# Reading a minibinder's interface with acylphosphatase

The target is an acylphosphatase from Methanomicrobiales: MERITAIARGRVQGVGYRHFVETCARATGVHGYVKNLPDGSVEMVAESSPASLSDFIRYAHARDNPGIHVEQIDVSPGPATGEYRGFRVEW

The starting design is a 91-residue minibinder: MKSYEEQLEEIFSEYIKELQKPKKDKEKLQSLRERFKKVSKDYYEKNGEPFDEEYLWKIFLRVLKDLGIEPTKDELITYKINFYSLIFPHQ

Computed backbone of the complex, before any changes:
């Protein structure tokens, strides 16, 4: 089990992106959370297998979703804690 | 009167057929979300608990198979993302 922190930038707040990320997380089996940051970006923390995390980030680009525009996702690895029991949308 | 399973099969079949179209009918998709919400609410009122997610996903997979759809791994992930979008609509 591995962990990533990812920051998505672009038109990602107020457009349904956090809900979309939640559906991506459920479909790929990753646990963690997504929340809006004050600077207009969206933070994602996810824990799962490397393969599941790779799929999660790929789908989090939302390429088939008009109204959402992800310009960049910056991914940073970190130590997995196993603390998450599912995937949550935070405010 | 149709059983819950029959109603779910109809909703999922129409939803999957719409997802296969190159241009999706937004009004049709919204109608399907409302139909699912009605079935889900009626089930909850009679049974005191929501539908089990794994049960819904098994029915969804059965409908894919009955329609002759054999998705690739990536296609299946996309179907699962859309499945969660149907059963957990955002506000």
């Amino acid at each position: 089990m591995e962990r990533i922190t990812a920051i998505a930038r672009g038109r990602v707040q107020g457009v349904g992106y956090r809900h979309f990320v939640e559906t991506c997380a459920r479909a790929t089996g990753v646990h963690g959370y997504v929340k809006n940051l004050p600077d207009g970006s969206v933070e994602m923390v996810a824990e799962s297998s490397p393969a599941s995390l790779s799929d999660f980030i790929r789908y989090a680009h939302a390429r088939d979703n008009p109204g959402i525009h992800v310009e960049q996702i910056d991914v940073s690895p970190g130590p997995a804690t196993g603390e998450y029991r599912g995937f949550r949308v935070e405010w | 009167m149709k059983s819950y399973e029959e109603q779910l099969e109809e909703i999922f079949s129409e939803y999957i057929k719409e997802l296969q179209k190159p241009k999706k009918d937004k009004e049709k998709l919204q109608s399907l979300r409302e139909r699912f919400k009605k079935v889900s609410k009626d089930y909850y009122e009679k049974n005191g608990e929501p539908f089990d997610e794994e049960y819904l996903w098994k029915i969804f997979l059965r409908v894919l198979k009955d329609l002759g759809i054999e998705p690739t791994k990536d296609e299946l992930i996309t179907y699962k993302i859309n499945f969660y979008s149907l059963i957990f609509p955002h506000q």

The site is a mostly helical patch of the target, where H19, F20, E22, T23, C24, R26, A27 and T28 lie alongside D55, R58 and Y59, with loop residue W91 nearby. The binder meets it mainly through helix 4, helped by E53 on helix 3 and by the loop at its C-terminus.

All structures and outcomes here come from computational prediction, not from measurement. Each mutant is built on, and compared with, the best design so far, called the reference. Swapped residues always belong to the binder.

## 1. F88Y

F88, in the C-terminal loop, makes a backbone hydrogen bond to the target's H19. Would F88Y strengthen the binder's predicted grip?

Result: No, the predicted grip weakens, and the mutant cannot be placed reliably on the target. Tyrosine keeps the ring and adds a hydroxyl, so the extra length or polarity may fit poorly here.

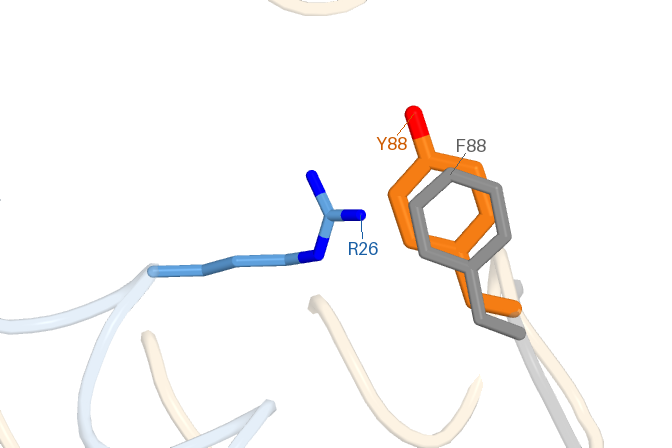
F88Y beside the target's R26, with the old side chain gray, the new one orange and target residues blue. The close-ups each come from a single predicted structure, whose polar contacts are dashed; some don't hold up in repeat predictions, and the text doesn't count them.

## 2. E53Y/I77D

E53 forms a salt bridge with the target's R26, while I77, on helix 4, rests against the target's D55 and Y59. Is E53Y/I77D a predicted improvement?

Result: No, it is a large step backward, with no trustworthy bound arrangement. Tyrosine cannot form the salt bridge, and aspartate would put a negative charge near D55 in place of a hydrophobic contact. Either could contribute.

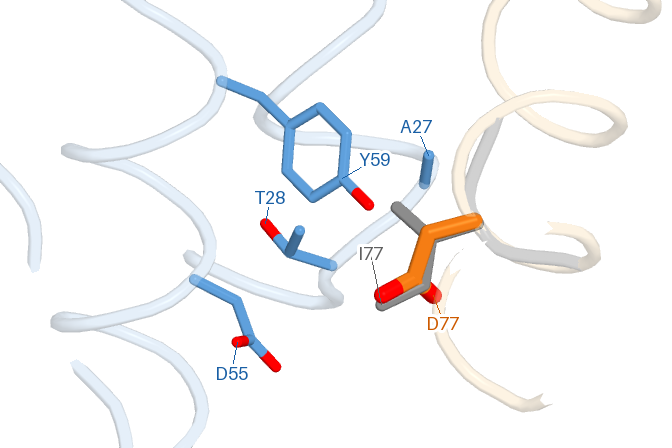
I77D, laid onto the earlier design's pose, with the target's A27, T28, D55 and Y59.

## 3. T78S/K80S

On helix 4, T78 grazes the target's Y59 and K80 lies against its A27. How does T78S/K80S affect predicted binding?

Result: Very negatively, and the binder's placement becomes uncertain. Both swaps trim away carbon atoms that could cover the target, and serine supports a helix less well than lysine. Their effects cannot be separated.

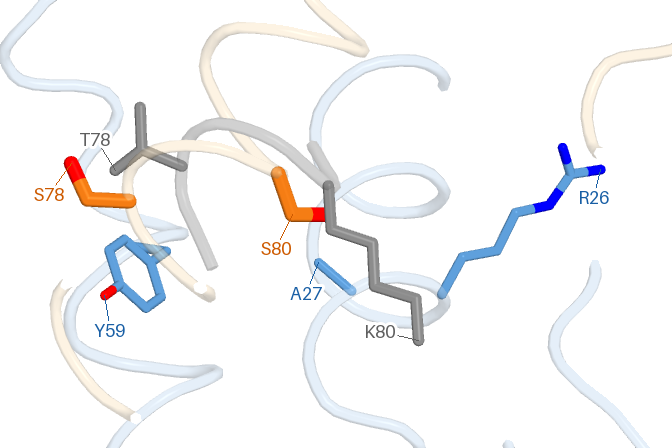
K80S and T78S with the target's R26, A27 and Y59.

## 4. I81V

I81, on helix 4, nestles among the target's T23, C24, A27 and Y59. How is I81V expected to bind compared with the reference?

Result: More weakly, by prediction, and without a dependable pose. Valine is also branched and hydrophobic but is one carbon smaller, which suggests that this recess needs to be filled closely.

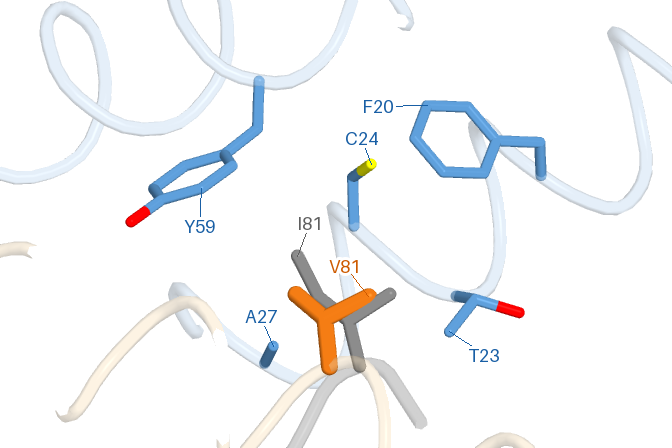
I81V with the target's F20, T23, C24, A27 and Y59.

## 5. F88L

F88 still has its backbone hydrogen bond to the target's H19. Would F88L be predicted to bind less well than the reference?

Result: No, it is predicted to bind far better, and it becomes the reference. The hydrogen bond gives way to contacts between L88 and the target's E22 and R26. Although charged at their tips, those residues have hydrocarbon stems, which leucine may fit more comfortably than a rigid ring does.

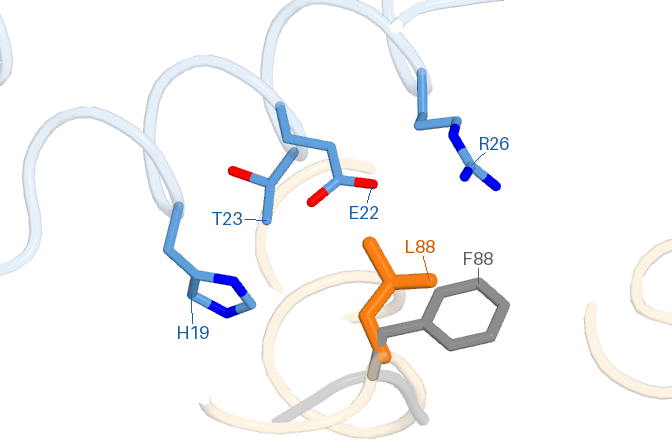
F88L with the target's H19, E22, T23 and R26.

## 6. D74E/T78I

D74, on helix 4, has a salt bridge to the target's R58 and a backbone hydrogen bond to its Y59, but sits near the like-charged D55. T78 only brushes Y59. Would D74E/T78I tighten the modelled grip?

Result: No, the modelled grip is much weaker. E74 still pairs with R58, hydrogen-bonds to Y59 and lies near D55. I78 now presses against Y59, but the binder's I77 loses contact with D55. The larger side chains may nudge the helix out of its seat.

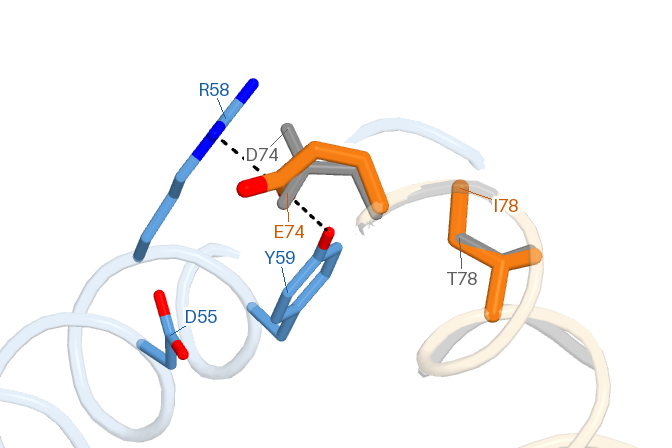
D74E and T78I with the target's D55, R58 and Y59.

## 7. T72N/K73R

T72 lies in the loop before helix 4, and K73 starts that helix. Neither touches the target consistently in this reference, although K73 paired with the target's D55 in the starting design. Does T72N/K73R improve predicted binding?

Result: Yes, it is a predicted improvement, and both swaps join F88L in the reference. R73 forms a salt bridge with D55, despite approaching the target's positive R58, while N72 makes no lasting contact. Arginine's reach and broad charged tip offer a plausible explanation, but asparagine could also help by capping the helix.

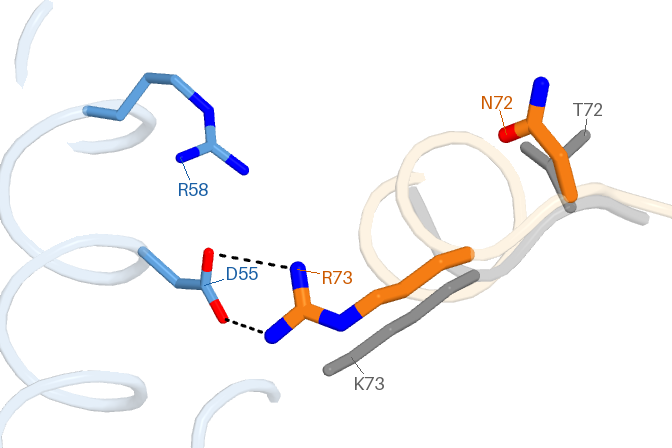
K73R and T72N with the target's D55 and R58.

## 8. T78V/Y84W

T78 skims the target's Y59, and Y84, on helix 4, covers the target's T23, R26 and A27. What does T78V/Y84W do to computed binding?

Result: Computed binding falls sharply. V78 leans on Y59 and W84 meets the same residues as the tyrosine, so the contacts do not explain the loss. Touching more of the target need not mean fitting it better.

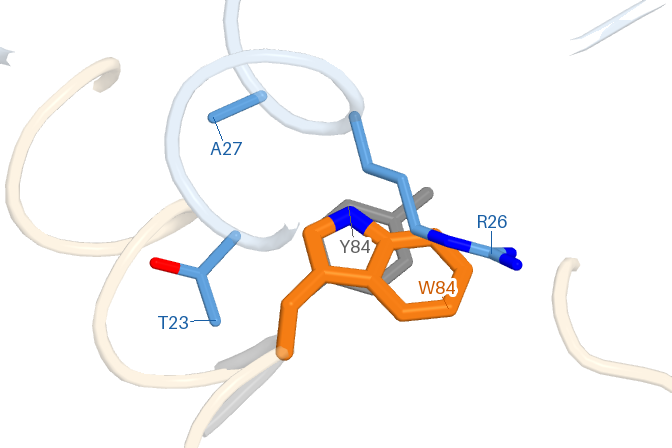
Y84W with the target's T23, R26 and A27.

## 9. E53F/I81Y

E53 pairs with the target's R26, and I81 fills the space between the target's T23, C24, A27 and Y59. How should E53F/I81Y compare with the reference in the prediction?

Result: It is predicted to bind far more weakly, with no convincing pose. Tyrosine may be too large for the space isoleucine occupies, though the removal of E53's charge clouds that reading.

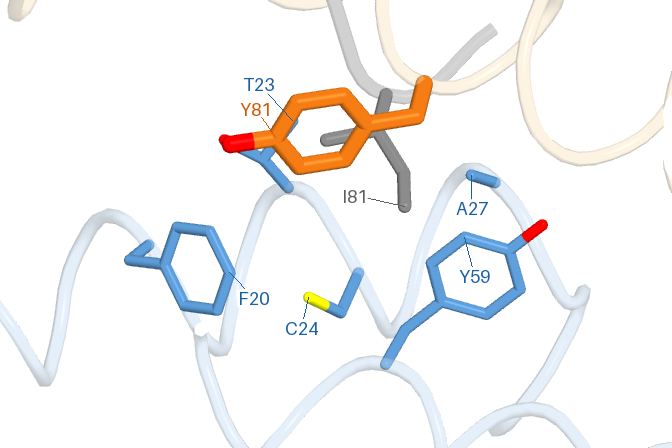
I81Y with the target's F20, T23, C24, A27 and Y59.

## 10. E53L

This time E53, the helix 3 partner of the target's R26, changes alone. Would E53L be expected to bind less well?

Result: Yes, less well in the prediction. L53 finds no consistent contact with the target. The salt bridge is gone, and a hydrophobic side chain is left without a partner there, though this mutant cannot say which matters.

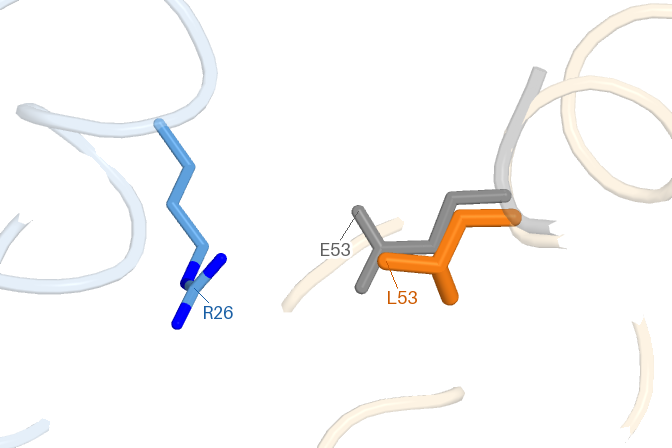
E53L with the target's R26.

## 11. E53S

The same glutamate, bridged to the target's R26, now becomes small and polar. Would E53S strengthen predicted binding?

Result: No, predicted binding stays roughly where it was, and the reference keeps E53. S53 makes no regular contact with the target, so the salt bridge appears dispensable. Leucine's cost therefore probably came from its bulk or hydrophobicity.

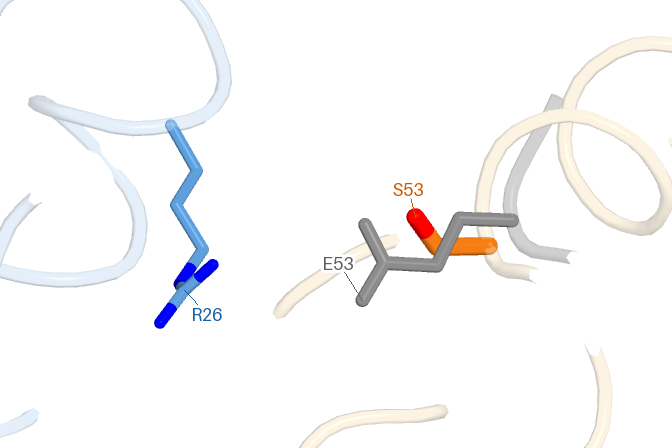
E53S with the target's R26.

## 12. R73A/I81E

R73 pairs with the target's D55 and lies near its R58, while I81 sits against the target's T23, C24, A27 and Y59. Is R73A/I81E a step forward in predicted binding?

Result: No, it is a long step back, and the pose is unresolved. Alanine cannot make the salt bridge, and glutamate would bring a charge into a largely nonpolar recess. Burying that charge is likely costly, but both swaps may matter.

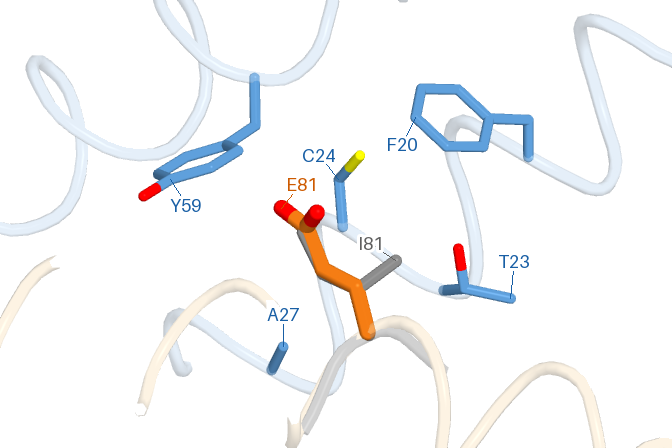
I81E, laid onto the earlier design's pose, with the target's F20, T23, C24, A27 and Y59.

## 13. L76K/I77A

L76, on helix 4, has no persistent contact with the target, whereas its neighbor I77 leans on the target's D55 and Y59. How is modelled binding affected by L76K/I77A?

Result: It suffers greatly, and no reliable complex emerges. Like aspartate earlier, alanine removes most of the hydrophobic bulk at position 77. Lysine at 76 might also disturb the binder's own fold.

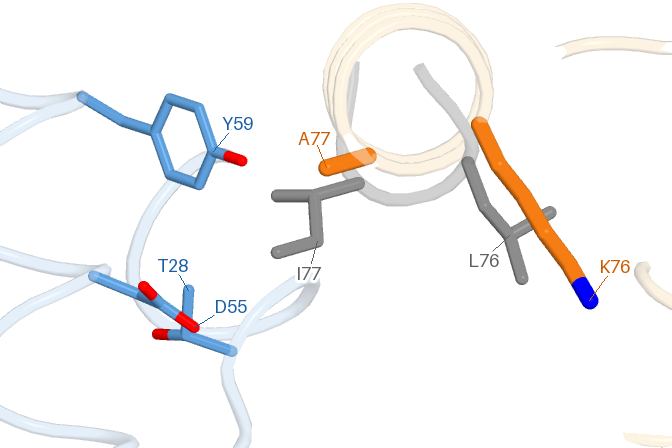
I77A and L76K with the target's T28, D55 and Y59.

## 14. K80R/L88F

K80 rests on the target's A27, and L88 lies across its E22 and R26. How tightly is K80R/L88F predicted to bind relative to the reference?

Result: Far less tightly, with its placement in doubt. Restoring phenylalanine undoes an earlier predicted gain and could account for the drop, so little can be concluded about arginine at position 80.

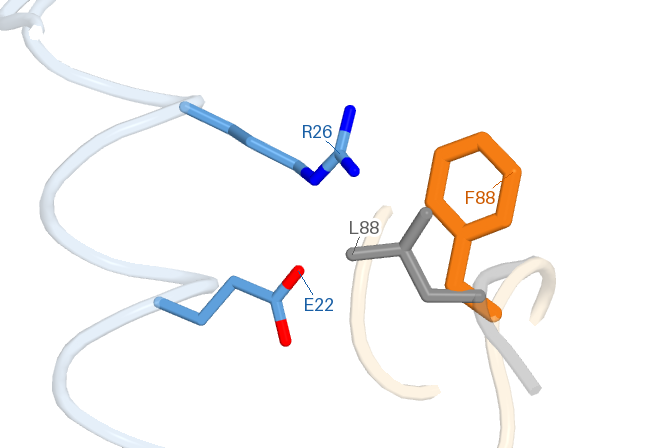
L88F with the target's E22 and R26.

## 15. D74V/L88Y

D74 holds the target's R58 by a salt bridge and its Y59 by a backbone hydrogen bond. L88 contacts the target's E22 and R26. Would D74V/L88Y lower predicted binding?

Result: Yes, by a wide margin, and the binder has no well-defined position on the target. Valine offers R58 no charge, and tyrosine has already fared poorly at 88, so both swaps are suspect.

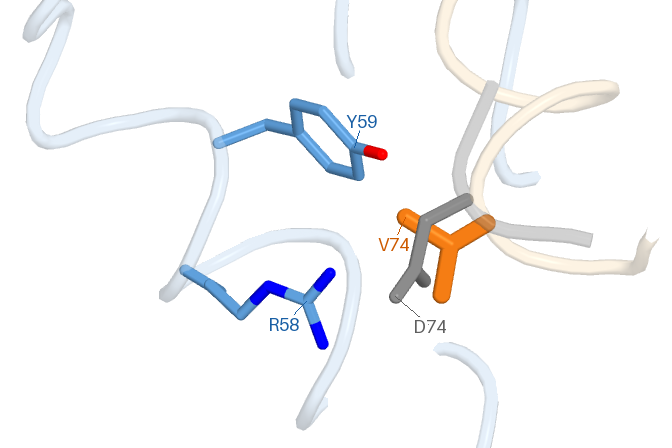
D74V with the target's R58 and Y59.

## 16. D74N

Here D74, with its links to the target's R58 and Y59, is exchanged for an amide of nearly the same shape. Would D74N firm up the predicted grip?

Result: No, the predicted grip is far weaker. N74 keeps the backbone hydrogen bond to Y59, but its salt bridge with R58 becomes an ordinary hydrogen bond. This points to the negative charge itself. Charge may not be sufficient, however, since the mutant carrying the longer E74 alongside I78 also fared badly.

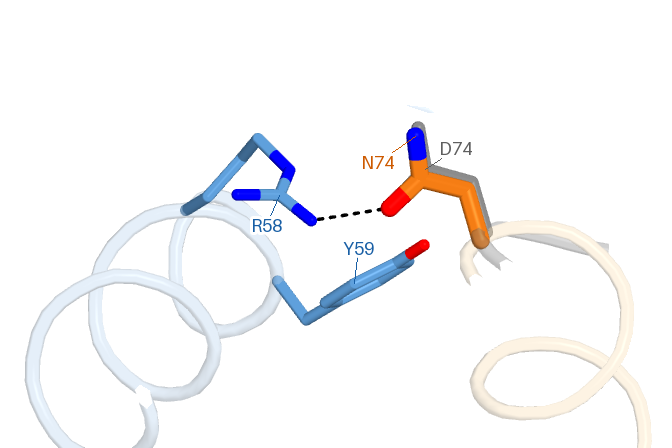
D74N with the target's R58 and Y59.

## 17. I81P/Q91D

I81 is tucked against the target's T23, C24, A27 and Y59. Q91, the binder's last residue, makes glancing contact with the target's H19 and W91. Does I81P/Q91D improve on the reference's computed binding?

Result: No, computed binding is much worse, and the pose cannot be trusted. Proline lacks the backbone NH that a helix needs, so it probably distorts helix 4 as well as underfilling the recess. The share due to Q91D is unknown.

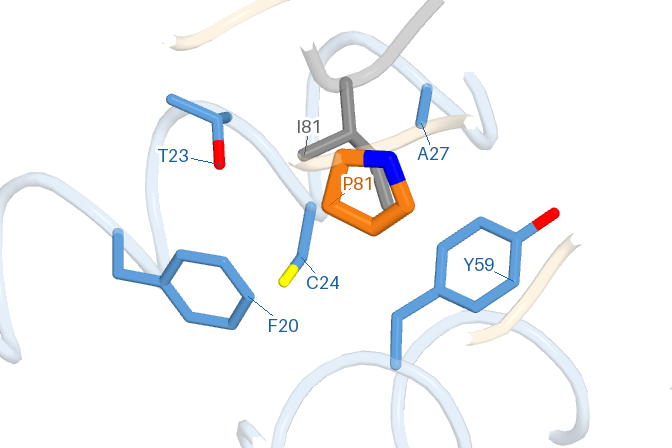
I81P with the target's F20, T23, C24, A27 and Y59.

## 18. S85G/L88I

S85, on helix 4, lightly touches the target's T23, and L88 rests on the target's E22 and R26. What happens to predicted binding with S85G/L88I?

Result: Very little, and the reference stands. G85 still skims T23. I88 keeps E22 and R26 and also reaches the target's H19, while the binder's I81 gains contact with the target's F20. These additions bring no clear benefit, but another aliphatic residue of leucine's size seems acceptable at 88, at least alongside G85.

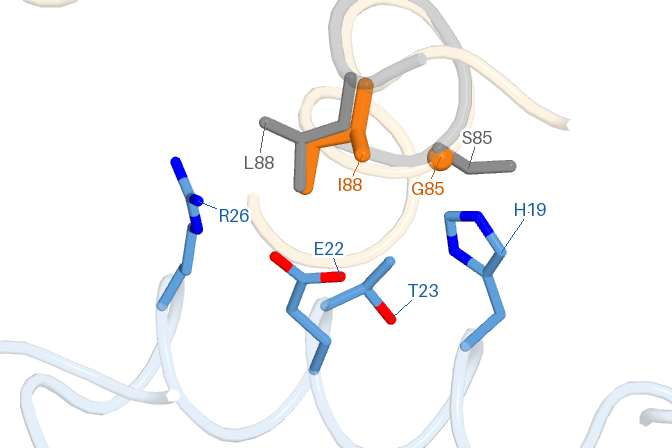
L88I and S85G with the target's H19, E22, T23 and R26.

## 19. L88F

L88, lying against the target's E22 and R26, returns to phenylalanine while N72 and R73 stay. How is L88F expected to bind compared with the reference?

Result: Far more weakly, according to the prediction. F88 regains the backbone hydrogen bond to the target's H19 and touches R26, but loses E22. This mirrors F88L and supports the idea that the surface suits an aliphatic side chain better than a ring.

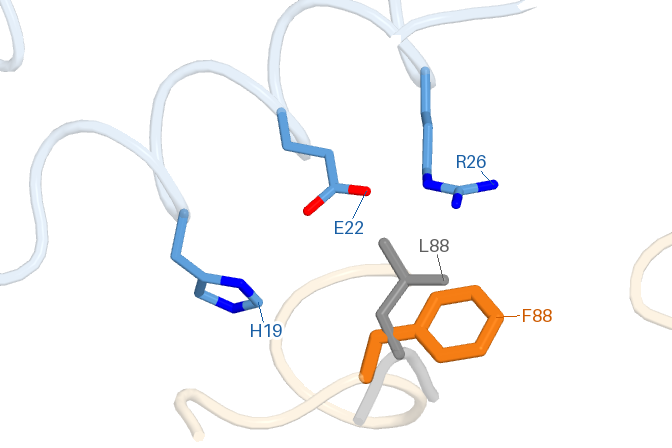
L88F with the target's H19, E22 and R26.

## What this target wants from a binder

The best design is mutant 7, carrying T72N/K73R/F88L. It is predicted to bind far better than the start, and its interface is modelled with confidence.

Its sequence is: MKSYEEQLEEIFSEYIKELQKPKKDKEKLQSLRERFKKVSKDYYEKNGEPFDEEYLWKIFLRVLKDLGIEPNRDELITYKINFYSLILPHQ

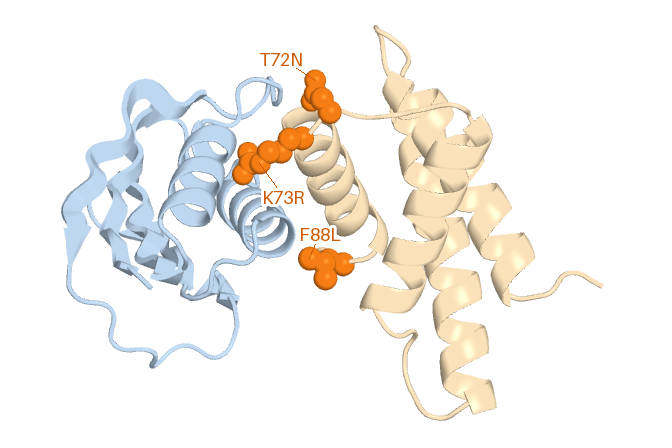
The final complex, with the target pale blue, the binder pale orange and side chains that differ from the start as orange spheres.

The predictions favor a helix with a closely fitted hydrophobic center. The binder's I81 fills the recess formed by the target's T23, C24, A27 and Y59, where even valine falls short. Around it, I77 rests on the target's D55 and Y59, K80 on A27, and Y84 on T23, R26 and A27. These neighbors, like T78, were only changed in paired swaps, so the case for keeping each is less direct.

At the start of the helix, the predictions favor complementary charges: aspartate at 74 for the target's R58, and arginine at 73, introduced together with N72, for the target's D55. In the loop beyond the helix, they favor leucine, or perhaps isoleucine, at 88 against the target's E22 and R26. Position 53 can give up its salt bridge if it stays polar, as with serine.

They argue against an aromatic ring at 88, a neutral residue at 74, a bulky hydrophobic residue at 53, and departures from isoleucine's size and shape at 81.